Engineer: The target is a bacterial carrier domain-containing protein: MEELLTKVRTAFQSAFSIDPQTVTIDTVPSDVPAWDSMGHVTLASSLEQAFGLTFDVDDLMAMEDVKSICRVVQSKLGQVQRA

The starting minibinder is: SDLAKAIRQKLLPRLRKISERLEGFLRDVEAKASAGAATEAEMLAELDRLMDGLDAAAASDGELDPLERQHLRGYVRPFRWWGRMMIRPIYRRQ

Co-folded model of the target and the binder:
């Protein structure tokens, strides 16, 4: 979880140019001004880069907050490892 | 996929335009909710009309090839979802 959150924070820093330490498991879009609808697309790309993953539309629609992002990423990493 | 990522990069200006239309709409929703001028249900219906119009525009975009149009249309779902996700808390705060 902590290593996963560190990479998520790196993705937020890359996408939004913010201090990654301000991002916590409880962070929601209203906490991050740049996290609007276009910011969501940008963040998804940064997460793909940070984790070496590819997200589809349904994955984007599951990423409601940082907690949900972590769950989606964990699920996708588990799928990649089994493949 | 690498192809999907390449198409996304080409489509960025169109994705930004869709986002600008959605974000403008969401500011209107916040203003109307604060003023008591519209219900959540009315704004969700209006969001669907906005997104249907953007989908139709994407489907008929003559500057894109059919695969590019298909990919652009695929983004209507996550933008609509984003709009719905943002409208709900606006009204719960009222």
């Amino acid at each position: 979880m902590e290593e996963l959150l560190t990479k998520v924070r790196t993705a937020f820093q890359s996408a939004f140019s913010i201090d990654p330490q301000t991002v916590t498991i409880d962070t929601v879009p209203s906490d991050v001004p740049a996290w609007d609808s276009m910011g969501h697309v940008t963040l998804a790309s940064s997460l793909e880069q940070a984790f070496g993953l590819t997200f589809d539309v349904d994955d984007l629609m599951a990423m409601e907050d940082v907690k949900s992002i972590c769950r989606v990423v964990q699920s996708k990493l588990g799928q990649v490892q089994r493949a | 996929s690498d192809l999907a990522k390449a198409i996304r990069q080409k489509l960025l200006p169109r994705l930004r335009k869709i986002s600008e239309r959605l974000e403008g709409f969401l500011r209107d929703v916040e203003a109307k909710a604060s003023a008591g001028a519209a219900t959540e249900a009315e704004m969700l219906a209006e969001l669907d009309r906005l997104m249907d119009g953007l989908d139709a525009a994407a489907a008929s975009d003559g500057e894109l090839d059919p695969l590019e149009r298909q990919h652009l249309r695929g983004y209507v779902r996550p933008f609509r979802w984003w709009g719905r996700m943002m409208i709900r808390p606006i009204y719960r705060r009222q």

Where do they meet?

Analyst: The binder's first helix lies against target Asp36, Ser37, Met38 and Glu48. Its third helix covers a patch including target His40, Val41, Val57, Leu60 and Met61. All structures and binding outcomes here are computed, with nothing measured experimentally.

Engineer: Is S1A+E23S+Y75Q predicted to strengthen or weaken binding?

Analyst: Predicted to weaken it greatly, leaving no reliable bound structure. Binder Glu23 hydrogen-bonds to target Ser37, Tyr75 rests on target Val41, and Ser1 only grazes the target. Losing either of the first two could matter, but the swaps aren't separated.

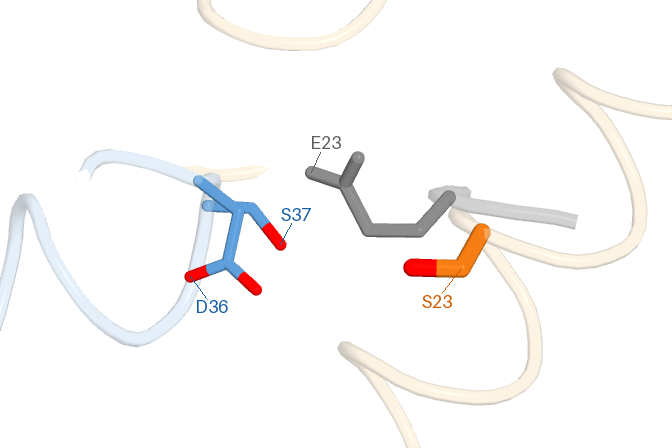
E23S near target Asp36 and Ser37, with the old side chain gray, the new one orange and target residues blue. Here and below, any dashes link polar atoms that lie close in one sampled model; only those that persist from model to model count as bonds in the text.

Engineer: Might D65T be expected to bind more poorly?

Analyst: No, it should bind better, and it becomes the parent sequence. Neither side chain at this binder loop position keeps a target contact, so contacts don't explain the gain.

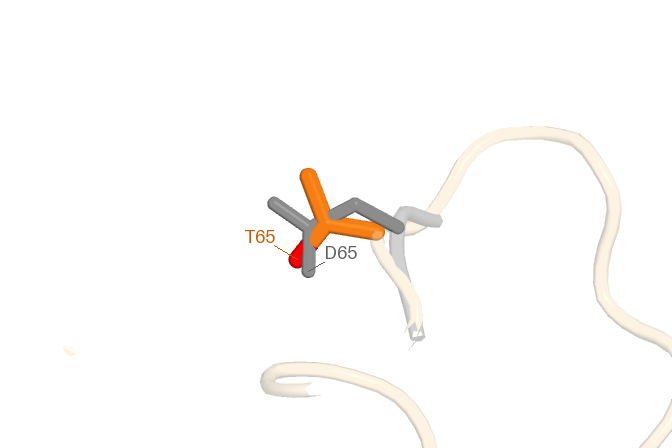
D65T, with no target residue close enough to draw.

Engineer: Does S19L+P78R+M85R help or hurt?

Analyst: It hurts badly in the prediction, and no dependable complex emerges. Leucine lacks the hydroxyl that binder Ser19 offers target Ser37 and the Met38 backbone. Arginine puts charge where binder Pro78 meets hydrophobic target Val57 and Met61, while Met85, beside target Glu64, also changes. The blame can't be divided.

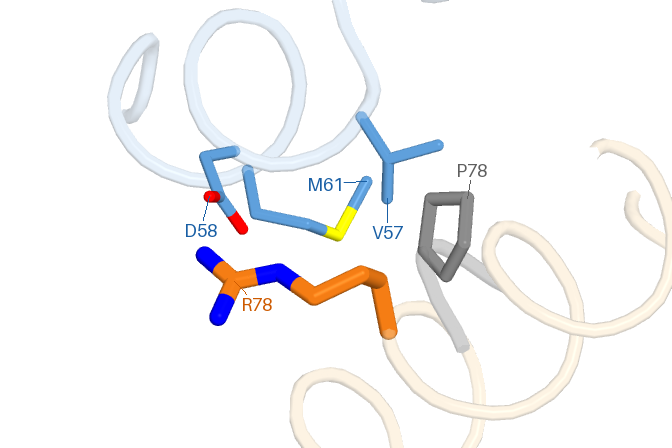
P78R near target Val57, Asp58 and Met61.

Engineer: I'm worried S1L+R8K+E23P might wreck binding. Should I be?

Analyst: Yes, binding is predicted to worsen sharply, with the binder's placement uncertain. Lysine keeps the charge that binder Arg8 pairs with target Glu48. Proline, however, removes Glu23's hydrogen-bonding side chain and may distort the helix, making it a plausible suspect.

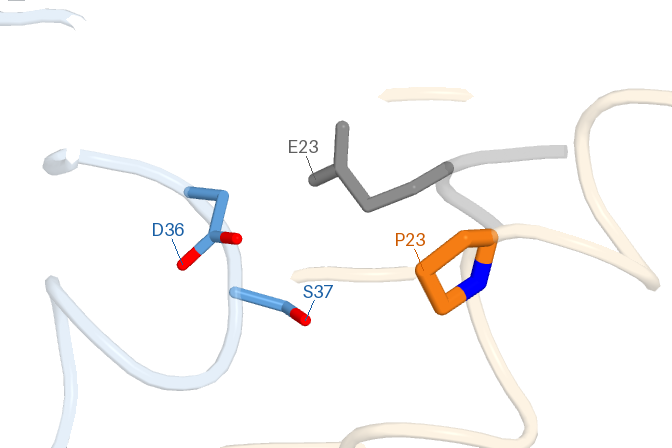
E23P near target Asp36 and Ser37.

Engineer: True or false: W82N binds less tightly than the parent sequence.

Analyst: True, far less tightly by prediction, with no trustworthy arrangement. Binder Trp82 spreads across target Pro29, Trp35, Asp36, Ser37 and His40. Small, polar asparagine probably can't replace that broad ring.

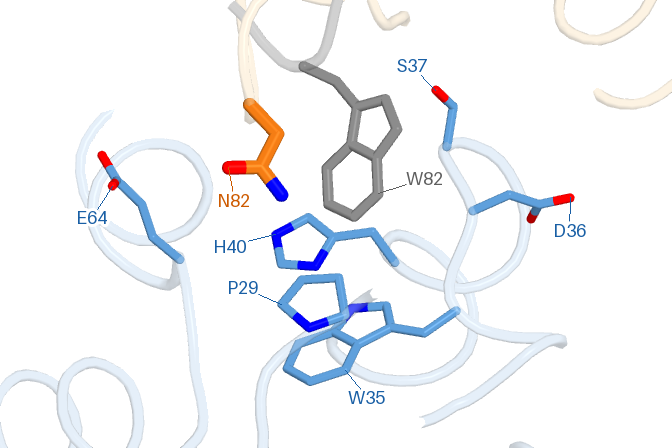
W82N near target Pro29, Trp35, Asp36, Ser37 and His40.

Engineer: Verdict on R8W+R16A+L22V?

Analyst: Predicted to be very detrimental, and the complex is left unresolved. The swaps remove binder Arg8's salt bridge to target Glu48, trim Arg16 where it meets target Met38, and shorten the peripheral Leu22. None is isolated.

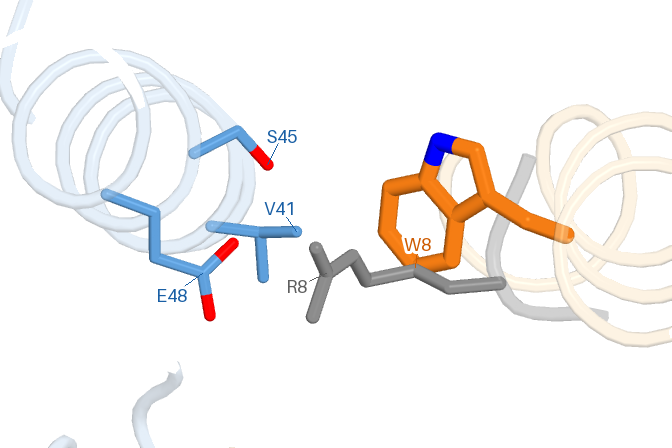
R8W, laid onto the earlier design's pose, near target Val41, Ser45 and Glu48.

Engineer: Should K5R+R16D+S19Q strengthen or weaken binding?

Analyst: It's predicted to weaken it severely, without a credible docking position. Binder Lys5, against target Thr54, changes conservatively. Aspartate may suit target Met38 less than Arg16's long chain does, and glutamine may be too long for Ser19's hydrogen bonds.

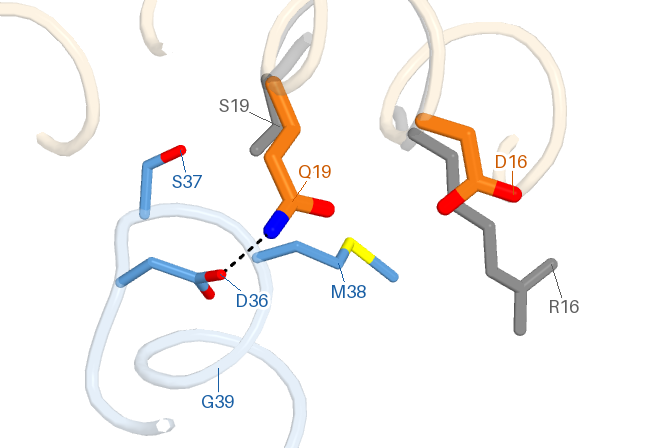
S19Q and R16D near target Asp36, Ser37, Met38 and Gly39.

Engineer: Might R16F+P78Y+M85R be expected to bind more poorly?

Analyst: No, it should bind much better, and this design becomes the parent sequence. Where binder Pro78 touches target Val57 and Met61, Tyr78 reaches His40, Val41, Leu60 and Met61 and hydrogen-bonds to the Ser37 backbone. A ring with a polar tip seems well suited there. Binder Arg85 adds a salt bridge and backbone hydrogen bond with target Glu64, and Phe16 keeps the contact with target Met38. Binder Arg77 and Trp81 give up some packing. This design alone can't assign credit.

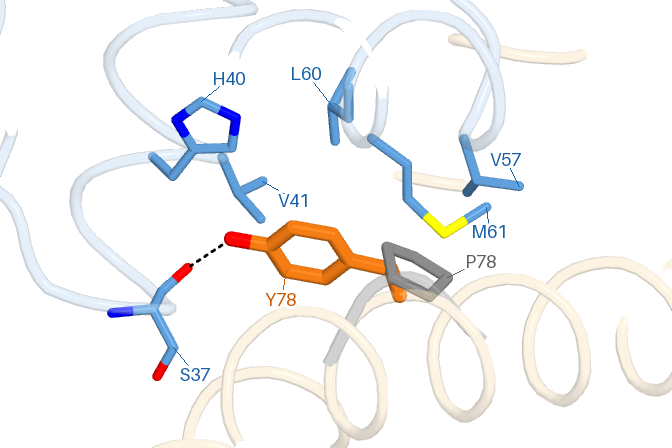
P78Y near target Ser37, His40, Val41, Val57, Leu60 and Met61.

Engineer: Does S19T+L22T+W81S help or hurt?

Analyst: It's predicted to hurt greatly. Binder Thr19 keeps serine's hydrogen bonds, Thr22 remains marginal, and Ser81 still touches target Met61, though Arg85 loses its polar links to target Glu64. Losing tryptophan's bulk may matter, but the contacts don't settle it.

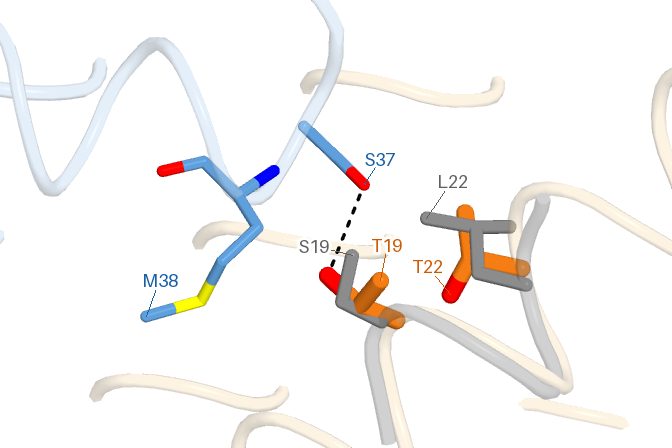
S19T and L22T near target Ser37 and Met38.

Engineer: Should I worry about E23Y?

Analyst: Yes, binding is predicted to worsen. Tyrosine removes a like-charge pairing with target Asp36, but loses the hydrogen bond to target Ser37's side chain. Despite added packing elsewhere, binder Ser19's bond to the target Met38 backbone and Arg85's salt bridge also go. The polar network seems worth more than the relief from repulsion.

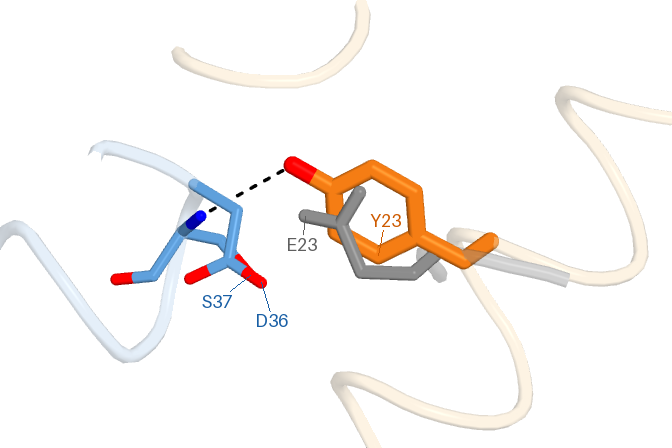
E23Y near target Asp36 and Ser37.

Engineer: True or false: R85G binds less tightly than the parent sequence.

Analyst: False; predicted binding is roughly equal, so Arg85 stays. Glycine gives up every link to target Glu64, which suggests that this salt bridge contributes little.

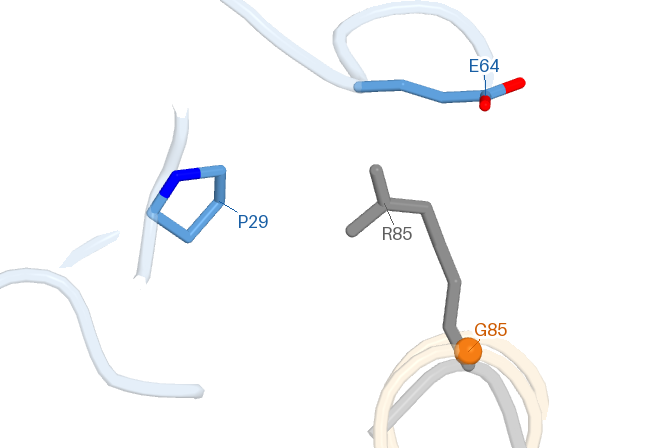
R85G near target Pro29 and Glu64.

Engineer: Verdict on F16R?

Analyst: Predicted neutral, so Phe16 stays. Either side chain lies against target Met38. With binder positions 16 and 85 each tolerating a swap, Tyr78 is the likeliest source of the earlier large gain.

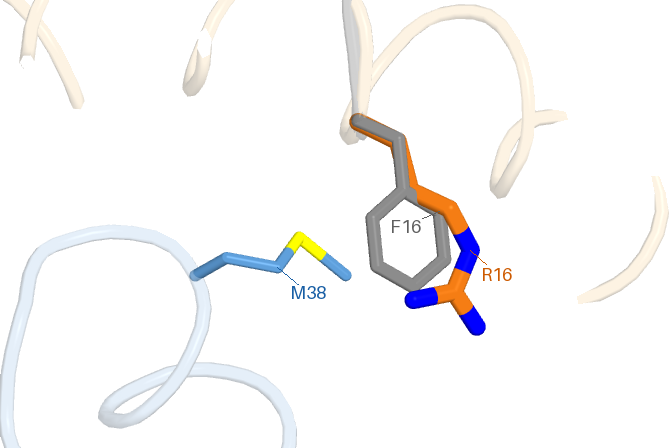
F16R near target Met38.

Engineer: Is Y75V predicted to strengthen or weaken binding?

Analyst: Predicted to weaken it greatly. In the parent sequence, binder Tyr75 rests on target Val57, and valine appears too short to reach. Binder Lys5 also lets go of the target, while Trp81 gains a hydrogen bond to the target Met61 backbone. Being hydrophobic is apparently insufficient at position 75.

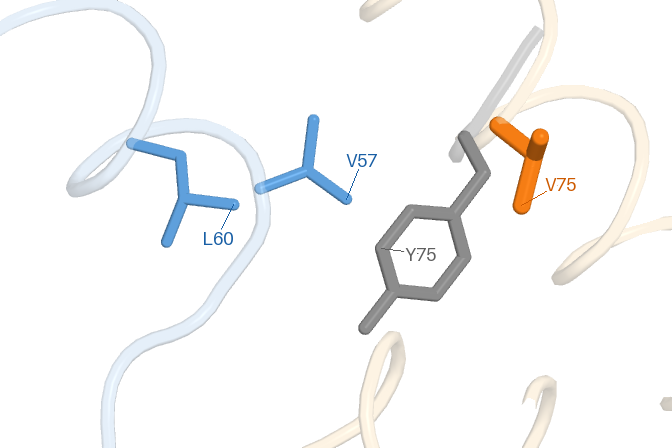
Y75V near target Val57 and Leu60.

Engineer: Might L12D be expected to bind more poorly?

Analyst: No, binding should be similar, and the parent sequence stands. Either residue only brushes target Met38, probably leaving the new charge unburied. Binder Lys5 detaches here too, at no evident cost.

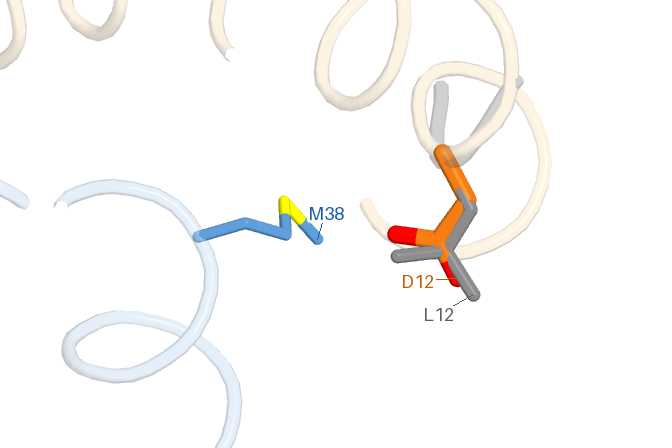
L12D near target Met38.

Engineer: Does M86K help or hurt?

Analyst: Neither, by prediction, so it isn't kept. Binder position 86 has no lasting target contact in the parent sequence or this design. Binder Arg85's hydrogen bond to the target Glu64 backbone disappears, again seeming dispensable.

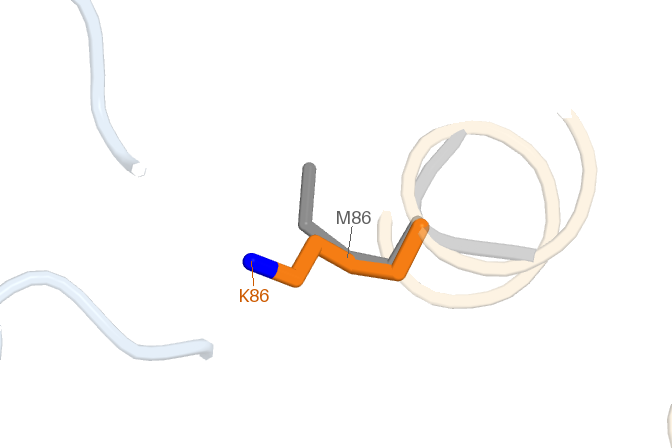
M86K, with no target residue close enough to draw.

Engineer: I'm worried K5Y might wreck binding. Should I be?

Analyst: No, it seems to leave predicted binding alone, and Lys5 stays. That binder lysine lies against target Glu48 and Thr54 and hydrogen-bonds to the Leu53 backbone, whereas tyrosine only skims Glu48. These contacts look optional.

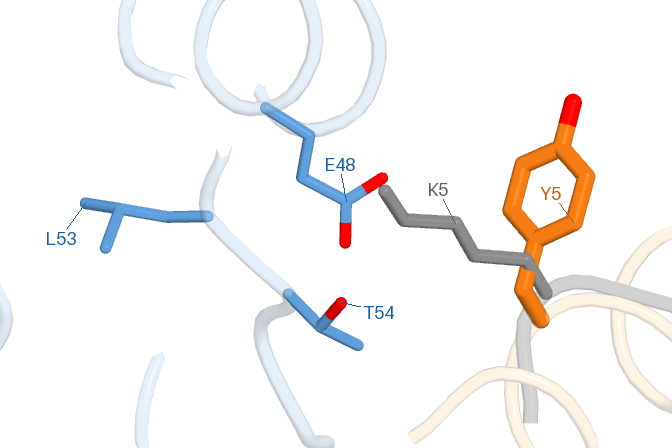
K5Y near target Glu48, Leu53 and Thr54.

Engineer: True or false: S1A+R8M+F79Q binds less tightly than the parent sequence.

Analyst: True, it's predicted to bind far less tightly. Binder Arg8 pairs with target Glu48 and hydrogen-bonds to Ser45 and the Phe55 backbone, and methionine keeps none of this. Binder Gln79 largely loses phenylalanine's contact with target Ser37, while Ala1 and Lys5 come away from the target. Several losses may add up.

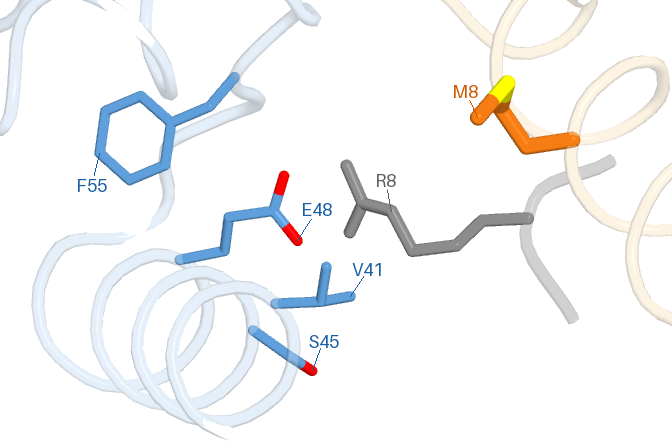
R8M near target Val41, Ser45, Glu48 and Phe55.

Engineer: Verdict on R8D?

Analyst: Predicted detrimental. Aspartate loses all of binder Arg8's contacts, being short and charged like target Glu48. Binder Lys5 also detaches, and new packing by Leu3 on target Ala44 and Glu48 apparently doesn't compensate. This lone swap supports a real role for Arg8.

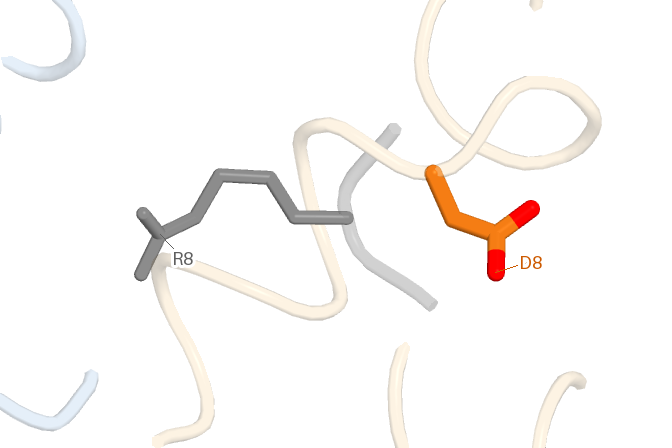
R8D, with the old binder laid onto the new pose and no target residue close enough to draw.

Engineer: Is E23R+R77E+Y78W predicted to strengthen or weaken binding?

Analyst: Predicted to weaken it greatly. Binder Arg23 gains a salt bridge to target Asp36 but loses the hydrogen bonds to Ser37. Binder Glu77 loses arginine's salt bridge to target Asp58. Binder Trp78 covers the hydrophobic patch but lacks tyrosine's bond to the target Ser37 backbone. Lost polar contacts may outweigh the gains, though no swap is isolated.

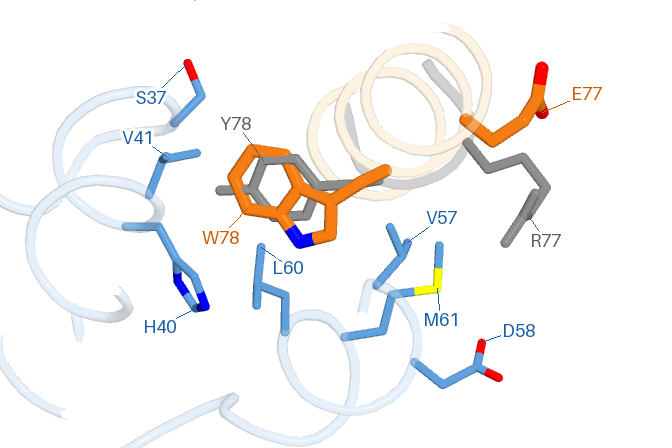
Y78W and R77E near target Ser37, His40, Val41, Val57, Asp58, Leu60 and Met61.

Engineer: Which design comes out best overall?

Analyst: The one carrying R16F+D65T+P78Y+M85R, with a confidently modelled interface and far better predicted binding than the start: SDLAKAIRQKLLPRLFKISERLEGFLRDVEAKASAGAATEAEMLAELDRLMDGLDAAAASDGELTPLERQHLRGYVRYFRWWGRRMIRPIYRRQ

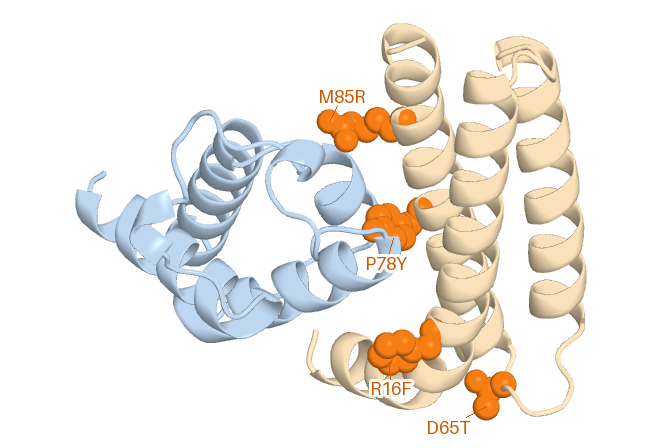
The final complex, with the target pale blue, the binder pale orange and side chains that differ from the start as orange spheres.

Engineer: What does this target want from a binder?

Analyst: The predictions favor large aromatic side chains on the binder's third helix. Tyr78 fills the patch around target His40, Val41, Leu60 and Met61 while bonding to the Ser37 backbone. Trp82 covers target Pro29 and Trp35 through Ser37, and Tyr75 reaches target Val57. On the first helix, they favor Arg8 facing target Glu48 and Glu23 hydrogen-bonding to target Ser37.

A small hydroxyl at binder position 19, along with Arg77, Phe79 and Trp81, also looks worth keeping, though these change only in combinations. Binder positions 5, 12, 16, 85 and 86 each tolerate the single swap tried, and Thr65 is favored for reasons the contacts don't show. The predictions argue against shrinking the aromatics at 75 and 82, reversing the charge at 8, or giving up Glu23's hydrogen bonds merely to avoid a nearby like charge.